# Fitting a minibinder to a bacterial acetyltransferase

How does a small protein grip a surface where charged and nonpolar groups lie side by side? This site on a bacterial GNAT family N-acetyltransferase mixes arginines and glutamates with a histidine, a leucine, alanines and glycine-containing loops. Covering the nonpolar parts releases water, but covering a polar group costs energy unless the binder supplies a new partner for it.

Target sequence: MPLNAAHANVTVRRVDYANPHEAAALVELLDGYAQDLAGGGEPLRADVKKGLALALLQRTDAFSVMAWAEDDAGAPNRPSPVGLVNCFEGFSTFACKPLVNVHDVVVVPAWRGHRIAQRMLQVVEGIARDRGACKLTMEVLSGNHSALRAYAREGFAAYALDPQMGQAQFLQKKLD

Starting minibinder: MRKFVVFLVRNKYGEIAILIFEKFGDDDLYFQAQYTAKDSEEVRRILREYFAKNPGEVEIIEED

Folding the sequences together gives this model.
Amino acid sequence: MPLNAAHANVTVRRVDYANPHEAAALVELLDGYAQDLAGGGEPLRADVKKGLALALLQRTDAFSVMAWAEDDAGAPNRPSPVGLVNCFEGFSTFACKPLVNVHDVVVVPAWRGHRIAQRMLQVVEGIARDRGACKLTMEVLSGNHSALRAYAREGFAAYALDPQMGQAQFLQKKLD
Amino acid sequence: MRKFVVFLVRNKYGEIAILIFEKFGDDDLYFQAQYTAKDSEEVRRILREYFAKNPGEVEIIEED
Repeated sequence: MPLNAAHANVTVRRVDYANPHEAAALVELLDGYAQDLAGGGEPLRADVKKGLALALLQRTDAFSVMAWAEDDAGAPNRPSPVGLVNCFEGFSTFACKPLVNVHDVVVVPAWRGHRIAQRMLQVVEGIARDRGACKLTMEVLSGNHSALRAYAREGFAAYALDPQMGQAQFLQKKLD
Repeated sequence: MRKFVVFLVRNKYGEIAILIFEKFGDDDLYFQAQYTAKDSEEVRRILREYFAKNPGEVEIIEED
């Protein structure tokens, strides 16, 4: 494992959805994730790839954070996108305050195990605090054991209002 | 006999996250529960209570 060299060569910053290079990187990373088993195993539809960045740009509740790695060959003006977090601001009625949902966490395979997700989530937390959010939320598949441990390290815990009522479930109903 | 793997993960607030998995075979872990403890005494109490209800062999792994 590279000790601290990978962290020294990686920067994490907010995505500018209006920047064509950053928009393309966002779509590429998300498309790679969508094709992974954890993401459903199918690529993004063509209309999604074309329209996603503009749709995100037009929302006031969306922000994204991207990790950029510099090549060892020293081309600092062309760093490679290696991680992405997409977030949406929601609202906690019980706290009467915003929350931020961490919707997607993506790290390219070559950079997994280098704490890239942890670094991105720390930047997300800072942005969420600046927005006045009282908490971060996320959904994670319980079979993703390494992600569960990484998120626990970042302070994520199981959600429960009443332990006797069990654990919350994530359910969907399609409307199309 | 049931087998469990417990990860103890210190979070950035200094608390200890307790992640409990049931183990089947060498690499098959199935998530059971997650708890948060303030210190080692509370970890011991939580684990004692959990495994009183869920007897088995327990391997504890401490992570940073």

The structures and binding effects described here are computed rather than measured, and they could be mistaken.

The 64-residue binder meets the target with four strands and their adjoining loops. Every residue numbered above 100 belongs to the target. Each mutant is made from, and compared with, the working design, which is the best one so far.

## The C-terminal tail and strand 2

E63D is predicted to make the binder hold the target no differently. Binder E63, on strand 4, forms salt bridges with target R149 and R153 and lies against R149. Aspartate is one methylene shorter but keeps all of this, which suggests that either acid has enough reach. Added contacts elsewhere, from binder V9 to target A152 and binder Q32 to target Q167, bring no net benefit. The working design keeps E63.

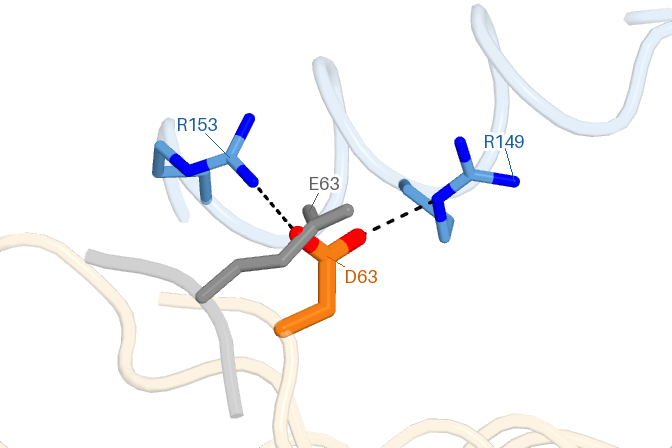
E63D beside target R149 and R153, with the old side chain in gray, the new one in orange and target residues in blue. Here and below, any dashes link polar atoms that lie close in one sampled model; the text follows the consensus of the predictions, so the two can differ.

For D64A, modelled binding holds. The binder's last residue has a backbone hydrogen bond with target R153, whereas alanine makes no lasting contact. Chain ends are often mobile, so that bond may be worth little. The substitution is not kept.

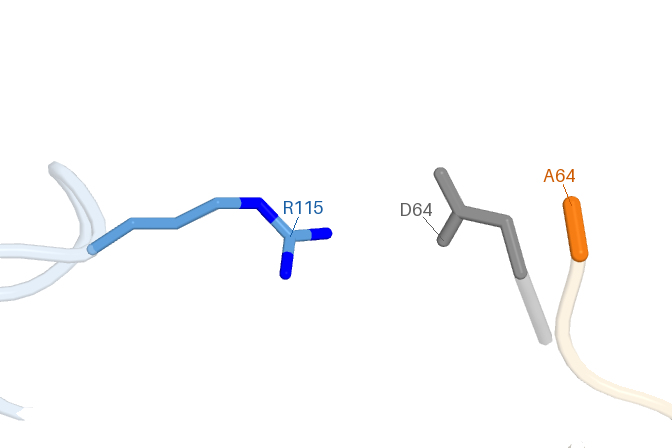
D64A, with target R115.

There is reason to expect that F21M makes binding neither stronger nor weaker. On strand 2, the ring of binder F21 rests on target H145 and L148. Methionine reaches only H145, but a flexible nonpolar chain seems an adequate stand-in. F21 stays.

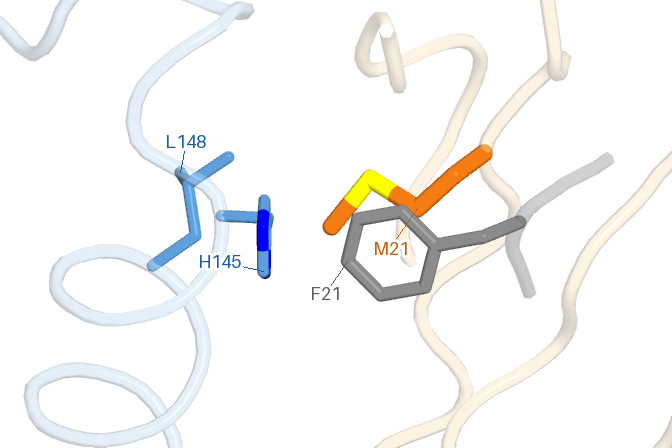
F21M, with target H145 and L148.

## From strand 1 into its loop

With R10E+N11Q, the complex is predicted to stay as stable as before. Position 10 only grazes target R153, whichever charge it carries. Binder N11 lies against target R153 and G155, while the longer glutamine leaves G155 and hydrogen-bonds to the backbone of target A152. Binder Q34 also gains contact with target A157. Meanwhile, binder K12 loses its salt bridges to target E125 and E154 and its backbone bond to R153. Gains and losses may cancel, and neither substitution is carried forward.

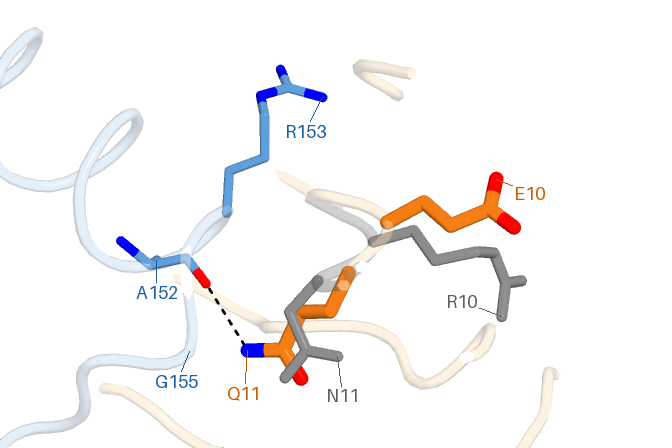
R10E+N11Q, with target A152, R153 and G155.

K12R+Q34F is predicted to make the binder grip the target better. In the loop, arginine keeps lysine's salt bridges to target E125 and E154 and the backbone bond to R153, and it also settles against Q122 and E154. Its broad guanidinium group is well suited to engaging carboxylates. On strand 3, position 34 trades a hydrogen bond to the backbone of target F156 for ring contacts with A152, A157 and A158, a patch of small nonpolar side chains. Binder L19 loses touch with target L148. Either substitution could account for the gain, and both enter the working design.

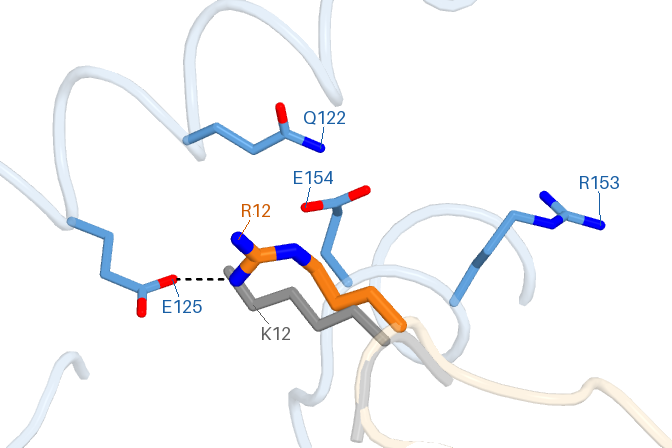
K12R, with target Q122, E125, R153 and E154.

## The sheet opposite the target's arginines

For L19D+E63W, predicted binding worsens sharply. Binder L19, on strand 2, lies against target R149, and binder E63 pairs with the charges of R149 and R153. The mutant cannot be placed reliably on the target, so its contacts are unknown. Putting a carboxylate among nonpolar side chains could be costly, as could replacing salt bridges with a bulky indole. The pair is discarded.

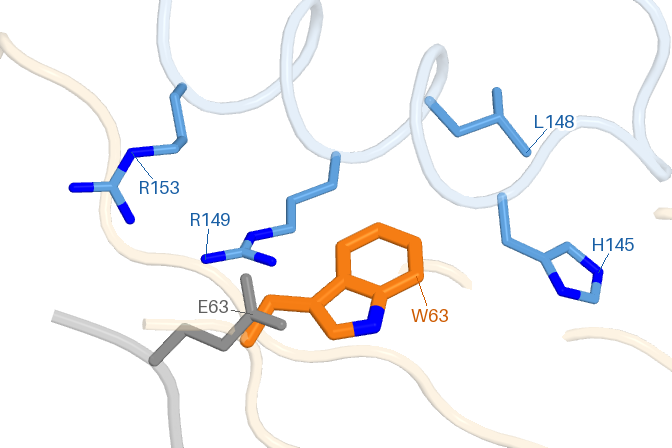
E63W, with target H145, L148, R149 and R153.

There is reason to expect that V9R+L19R makes binding much weaker. Binder V9 touches target R149 and R153, and L19 touches R149. Again, no trustworthy bound arrangement emerges. A plausible reading is that nonpolar side chains can lie along the hydrocarbon stems of the target's arginines, whereas added arginines bring crowding and repulsion. V9 and L19 stay.

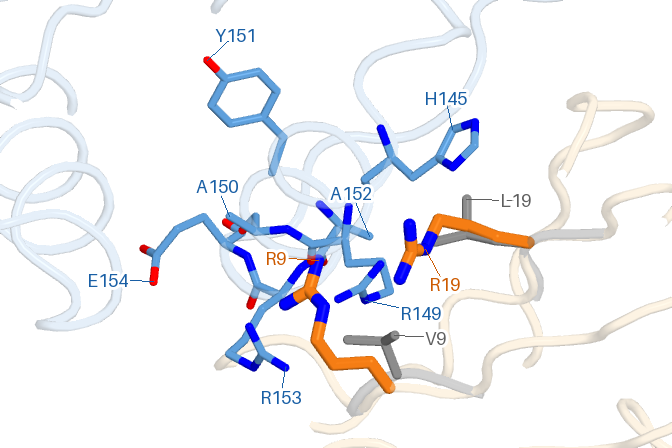
V9R+L19R laid onto the earlier design's pose, with target H145 and R149 through E154.

## Across strands 1 to 3

With G25A, the modelled complex is about as stable as before. Neither glycine nor alanine at this strand 2 position keeps up any contact with the target, and the binder appears to accommodate the extra methyl group. The working design is unchanged.

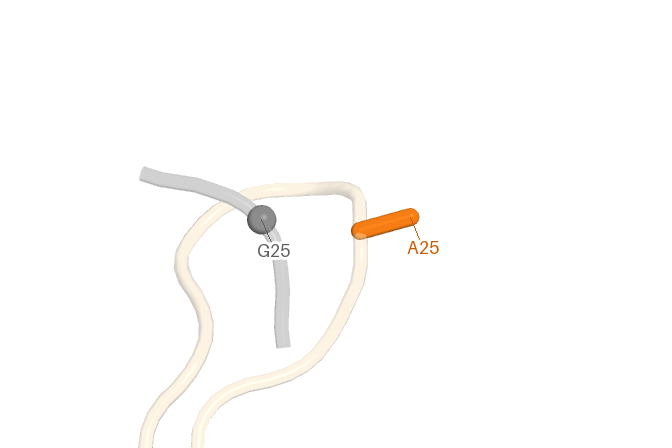
G25A, with no target residue near enough to be drawn.

F7Y+K53S is expected to make the binder bind no differently. Tyrosine lies against target R149 as phenylalanine does, and its hydroxyl finds no new target partner. Position 53, in the binder's helix, does not engage the target in either form. Binder L29 loses contact with target H145 without evident net cost. Neither substitution is kept.

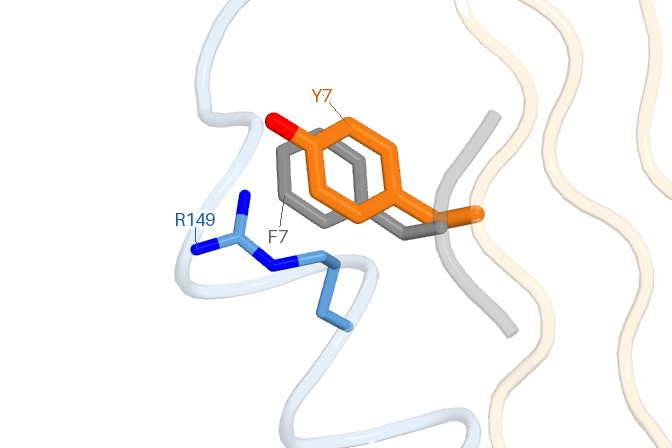
F7Y, with target R149.

For G25A+F31L, predicted binding improves greatly. A25 still does not engage the target. On strand 3, leucine keeps phenylalanine's contacts with target S142 and L148, and its backbone now hydrogen-bonds to the backbone of S142. Along the same strand, binder Y30 meets target G143 and binder Q32 gains a backbone hydrogen bond with target Q167, although L29 loses one with H145.

Because G25A alone changes little in the same background, F31L is the likely cause, though the two could cooperate. The smaller side chain may let the strand sit closer to the target's loop, showing how trimming a residue can create contacts. Both substitutions join the working design.

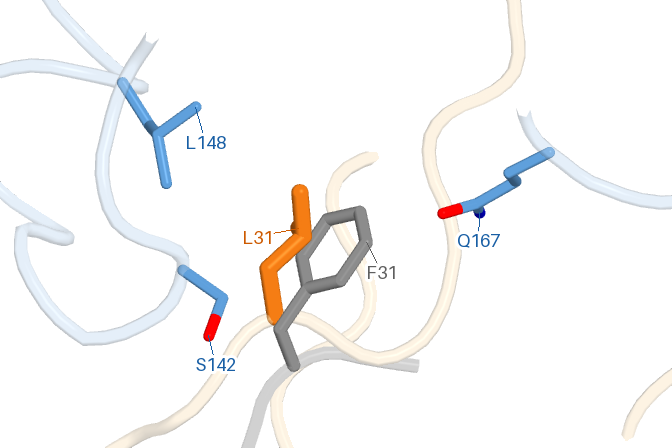
F31L, with target S142, L148 and Q167.

There is reason to expect that F7D+R10D leaves binding neither stronger nor weaker. Binder D7 replaces the ring contact on target R149 with a salt bridge and adds a hydrogen bond to target H145. Position 10 still only brushes R153, while binder L19 and E63 no longer press against R149. An arginine can be met by a ring or by an opposite charge, and here the exchange looks about even. The pair is not adopted.

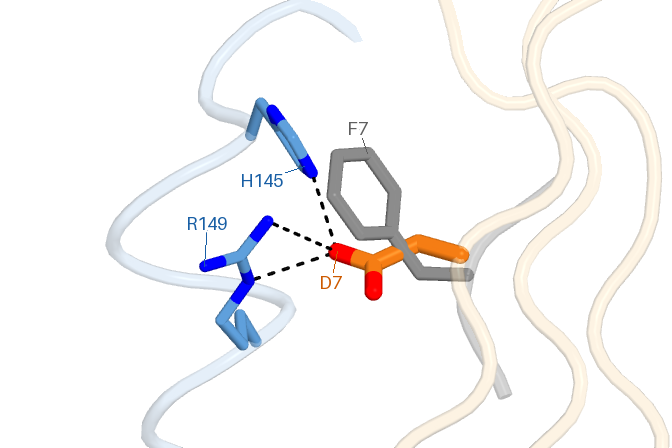
F7D, with target H145 and R149.

## The loop facing the target's glutamates

Owing to R12Y+L29F, the complex is predicted to weaken. Binder Y12 retains the backbone bond to target R153 and still touches E154, but a neutral ring cannot form the salt bridges to E125 and E154. Binder F29 rests on target H145 as leucine does. The lost charge pairing is the likelier explanation, although the substitutions are not tested separately. Both are dropped.

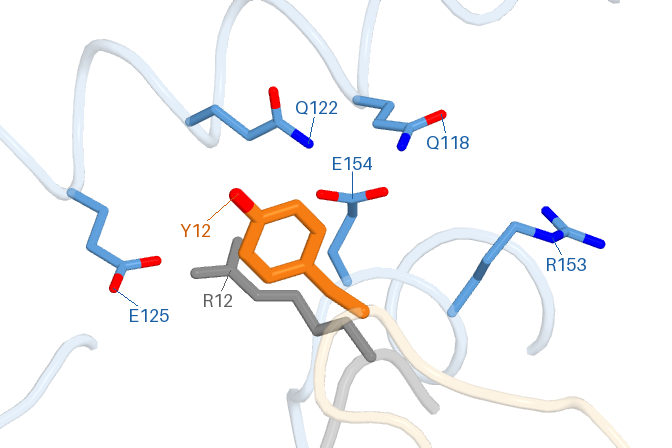
R12Y, with target Q118, Q122, E125, R153 and E154.

R12E+Y30H is predicted to make the binder hold the target less well. The backbone bond to target R153 survives again, but binder E12 now puts a negative charge close to target E125 and E154. Histidine preserves position 30's contact with target G143. Elsewhere, the backbone hydrogen bond with target Q167 shifts from binder Q32 to F34, and L19 leaves R149. Together with the previous mutant, this suggests that position 12 needs its positive charge. R12 and Y30 stay.

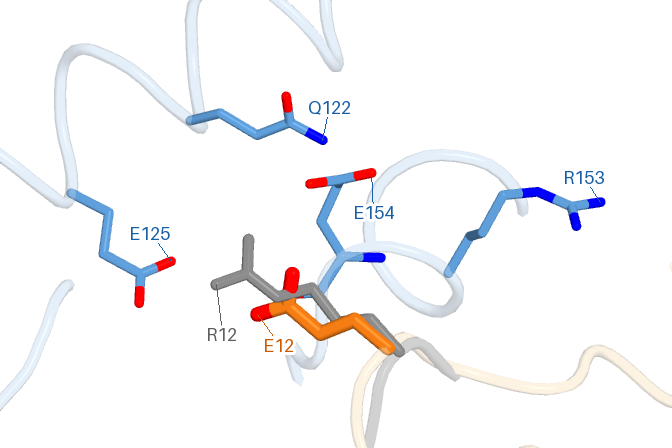
R12E, with target Q122, E125, R153 and E154.

## Nonpolar side chains of the sheet and loop

For L19F+F21Y, computed binding worsens markedly. Binder F19 spreads from target R149 onto L148 and A152, while Y21 hydrogen-bonds to target H145 but leaves L148. Binder Y13 gains a hydrogen bond to target E125. Strand 3, however, loses the contacts of L29 with H145 and Y30 with G143, along with the backbone bond between L31 and S142. The added bulk on strand 2 may lever its neighbor away from the target, so local gains should be weighed against the whole interface. The pair is rejected.

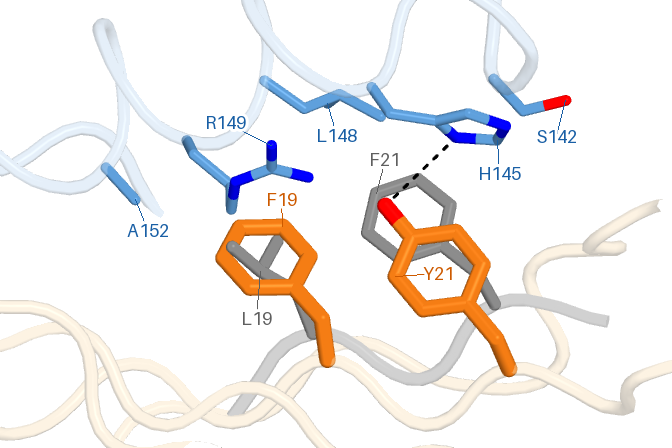
L19F+F21Y, with target S142, H145, L148, R149 and A152.

There is reason to expect that Y13F makes binding neither tighter nor looser. Either ring in this binder loop lies over target G155, where the absence of a side chain leaves the backbone accessible. The hydroxyl appears dispensable, and the working design keeps Y13.

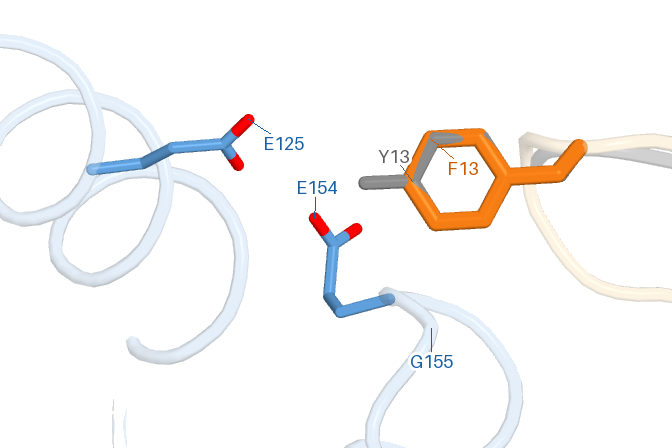
Y13F, with target E125, E154 and G155.

Owing to F7L+L19M, the modelled complex weakens greatly. Binder L7 still touches target R149, while M19 moves from R149 to L148 and A152. Binder Y13 gains a hydrogen bond to target E125, and E63 stops leaning on R149. These modest shifts do not explain so large a loss. Suspicion falls on L19M, since other changes at position 7 are tolerated, but it is not isolated. Neither substitution is kept.

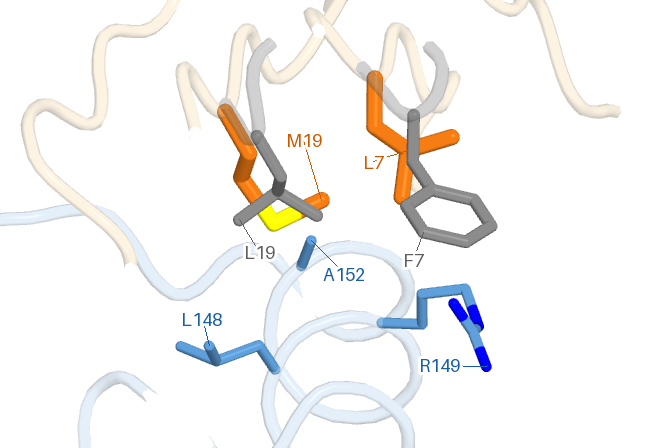
F7L+L19M, with target L148, R149 and A152.

## Along strand 3

F34Q is predicted to make the binder bind no differently. Restoring glutamine gives up the ring contacts with target A152, A157 and A158 and recovers the hydrogen bond to the backbone of F156. Binder N11 also loses touch with target G155. The polar and nonpolar options seem comparable, which hints that K12R supplies the earlier gain from K12R+Q34F, although the background has since changed. F34 stays.

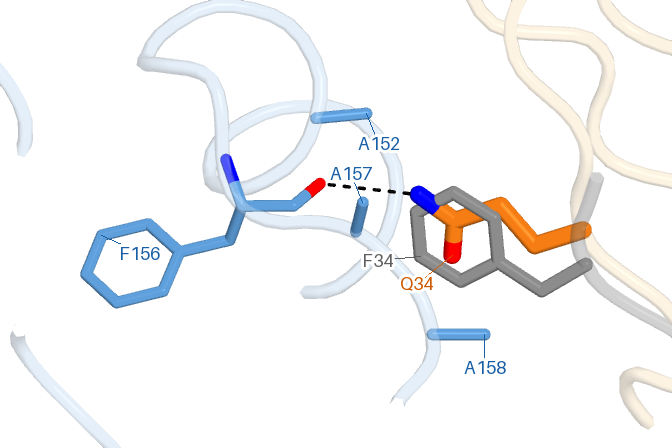
F34Q, with target A152, F156, A157 and A158.

For D28I, predicted binding improves. Neither residue makes a lasting contact with the target, so the contacts offer no explanation. Isoleucine is β-branched and generally suits a strand better than aspartate, so it might steady strand 3. Removing a negative charge could also matter. The substitution enters the working design.

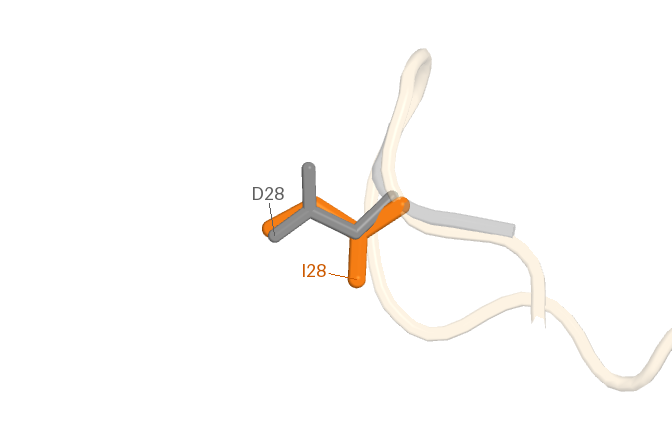
D28I, with no target residue near enough to be drawn.

## The whole interface

The best design overall carries K12R+G25A+D28I+F31L+Q34F. It is predicted to bind far better than the starting minibinder, and its interface is modelled with confidence.

Final sequence: MRKFVVFLVRNRYGEIAILIFEKFADDILYLQAFYTAKDSEEVRRILREYFAKNPGEVEIIEED

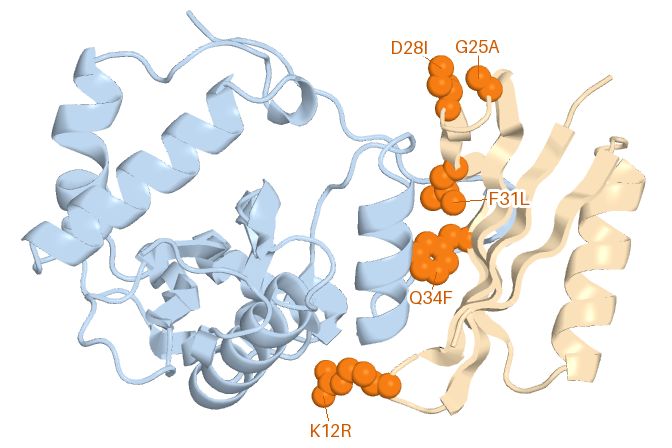
The whole final complex, with the target in pale blue, the binder in pale orange and side chains that differ from the start as orange spheres.

The predictions favor a positive side chain at binder position 12, probably best as arginine, facing target E125 and E154. They also favor a strand 3 that fits closely against target S142 and G143, with leucine rather than phenylalanine at 31. Isoleucine is preferred to aspartate at 28, even without a direct contact.

Opposite the target helix that runs through H145, L148, R149, A152 and R153, the favored binder keeps compact nonpolar side chains at 9 and 19, phenylalanine or methionine at 21, and either acid at 63. There is more freedom elsewhere: an aromatic ring or aspartate at 7, tyrosine or phenylalanine at 13, and phenylalanine or glutamine at 34.

The predictions argue against removing or reversing the charge at 12, adding arginines opposite the target's own, and crowding strand 2. Leucine is the prudent choice at 19: every mutant that replaces it is predicted to bind far worse, although each also carries a second substitution.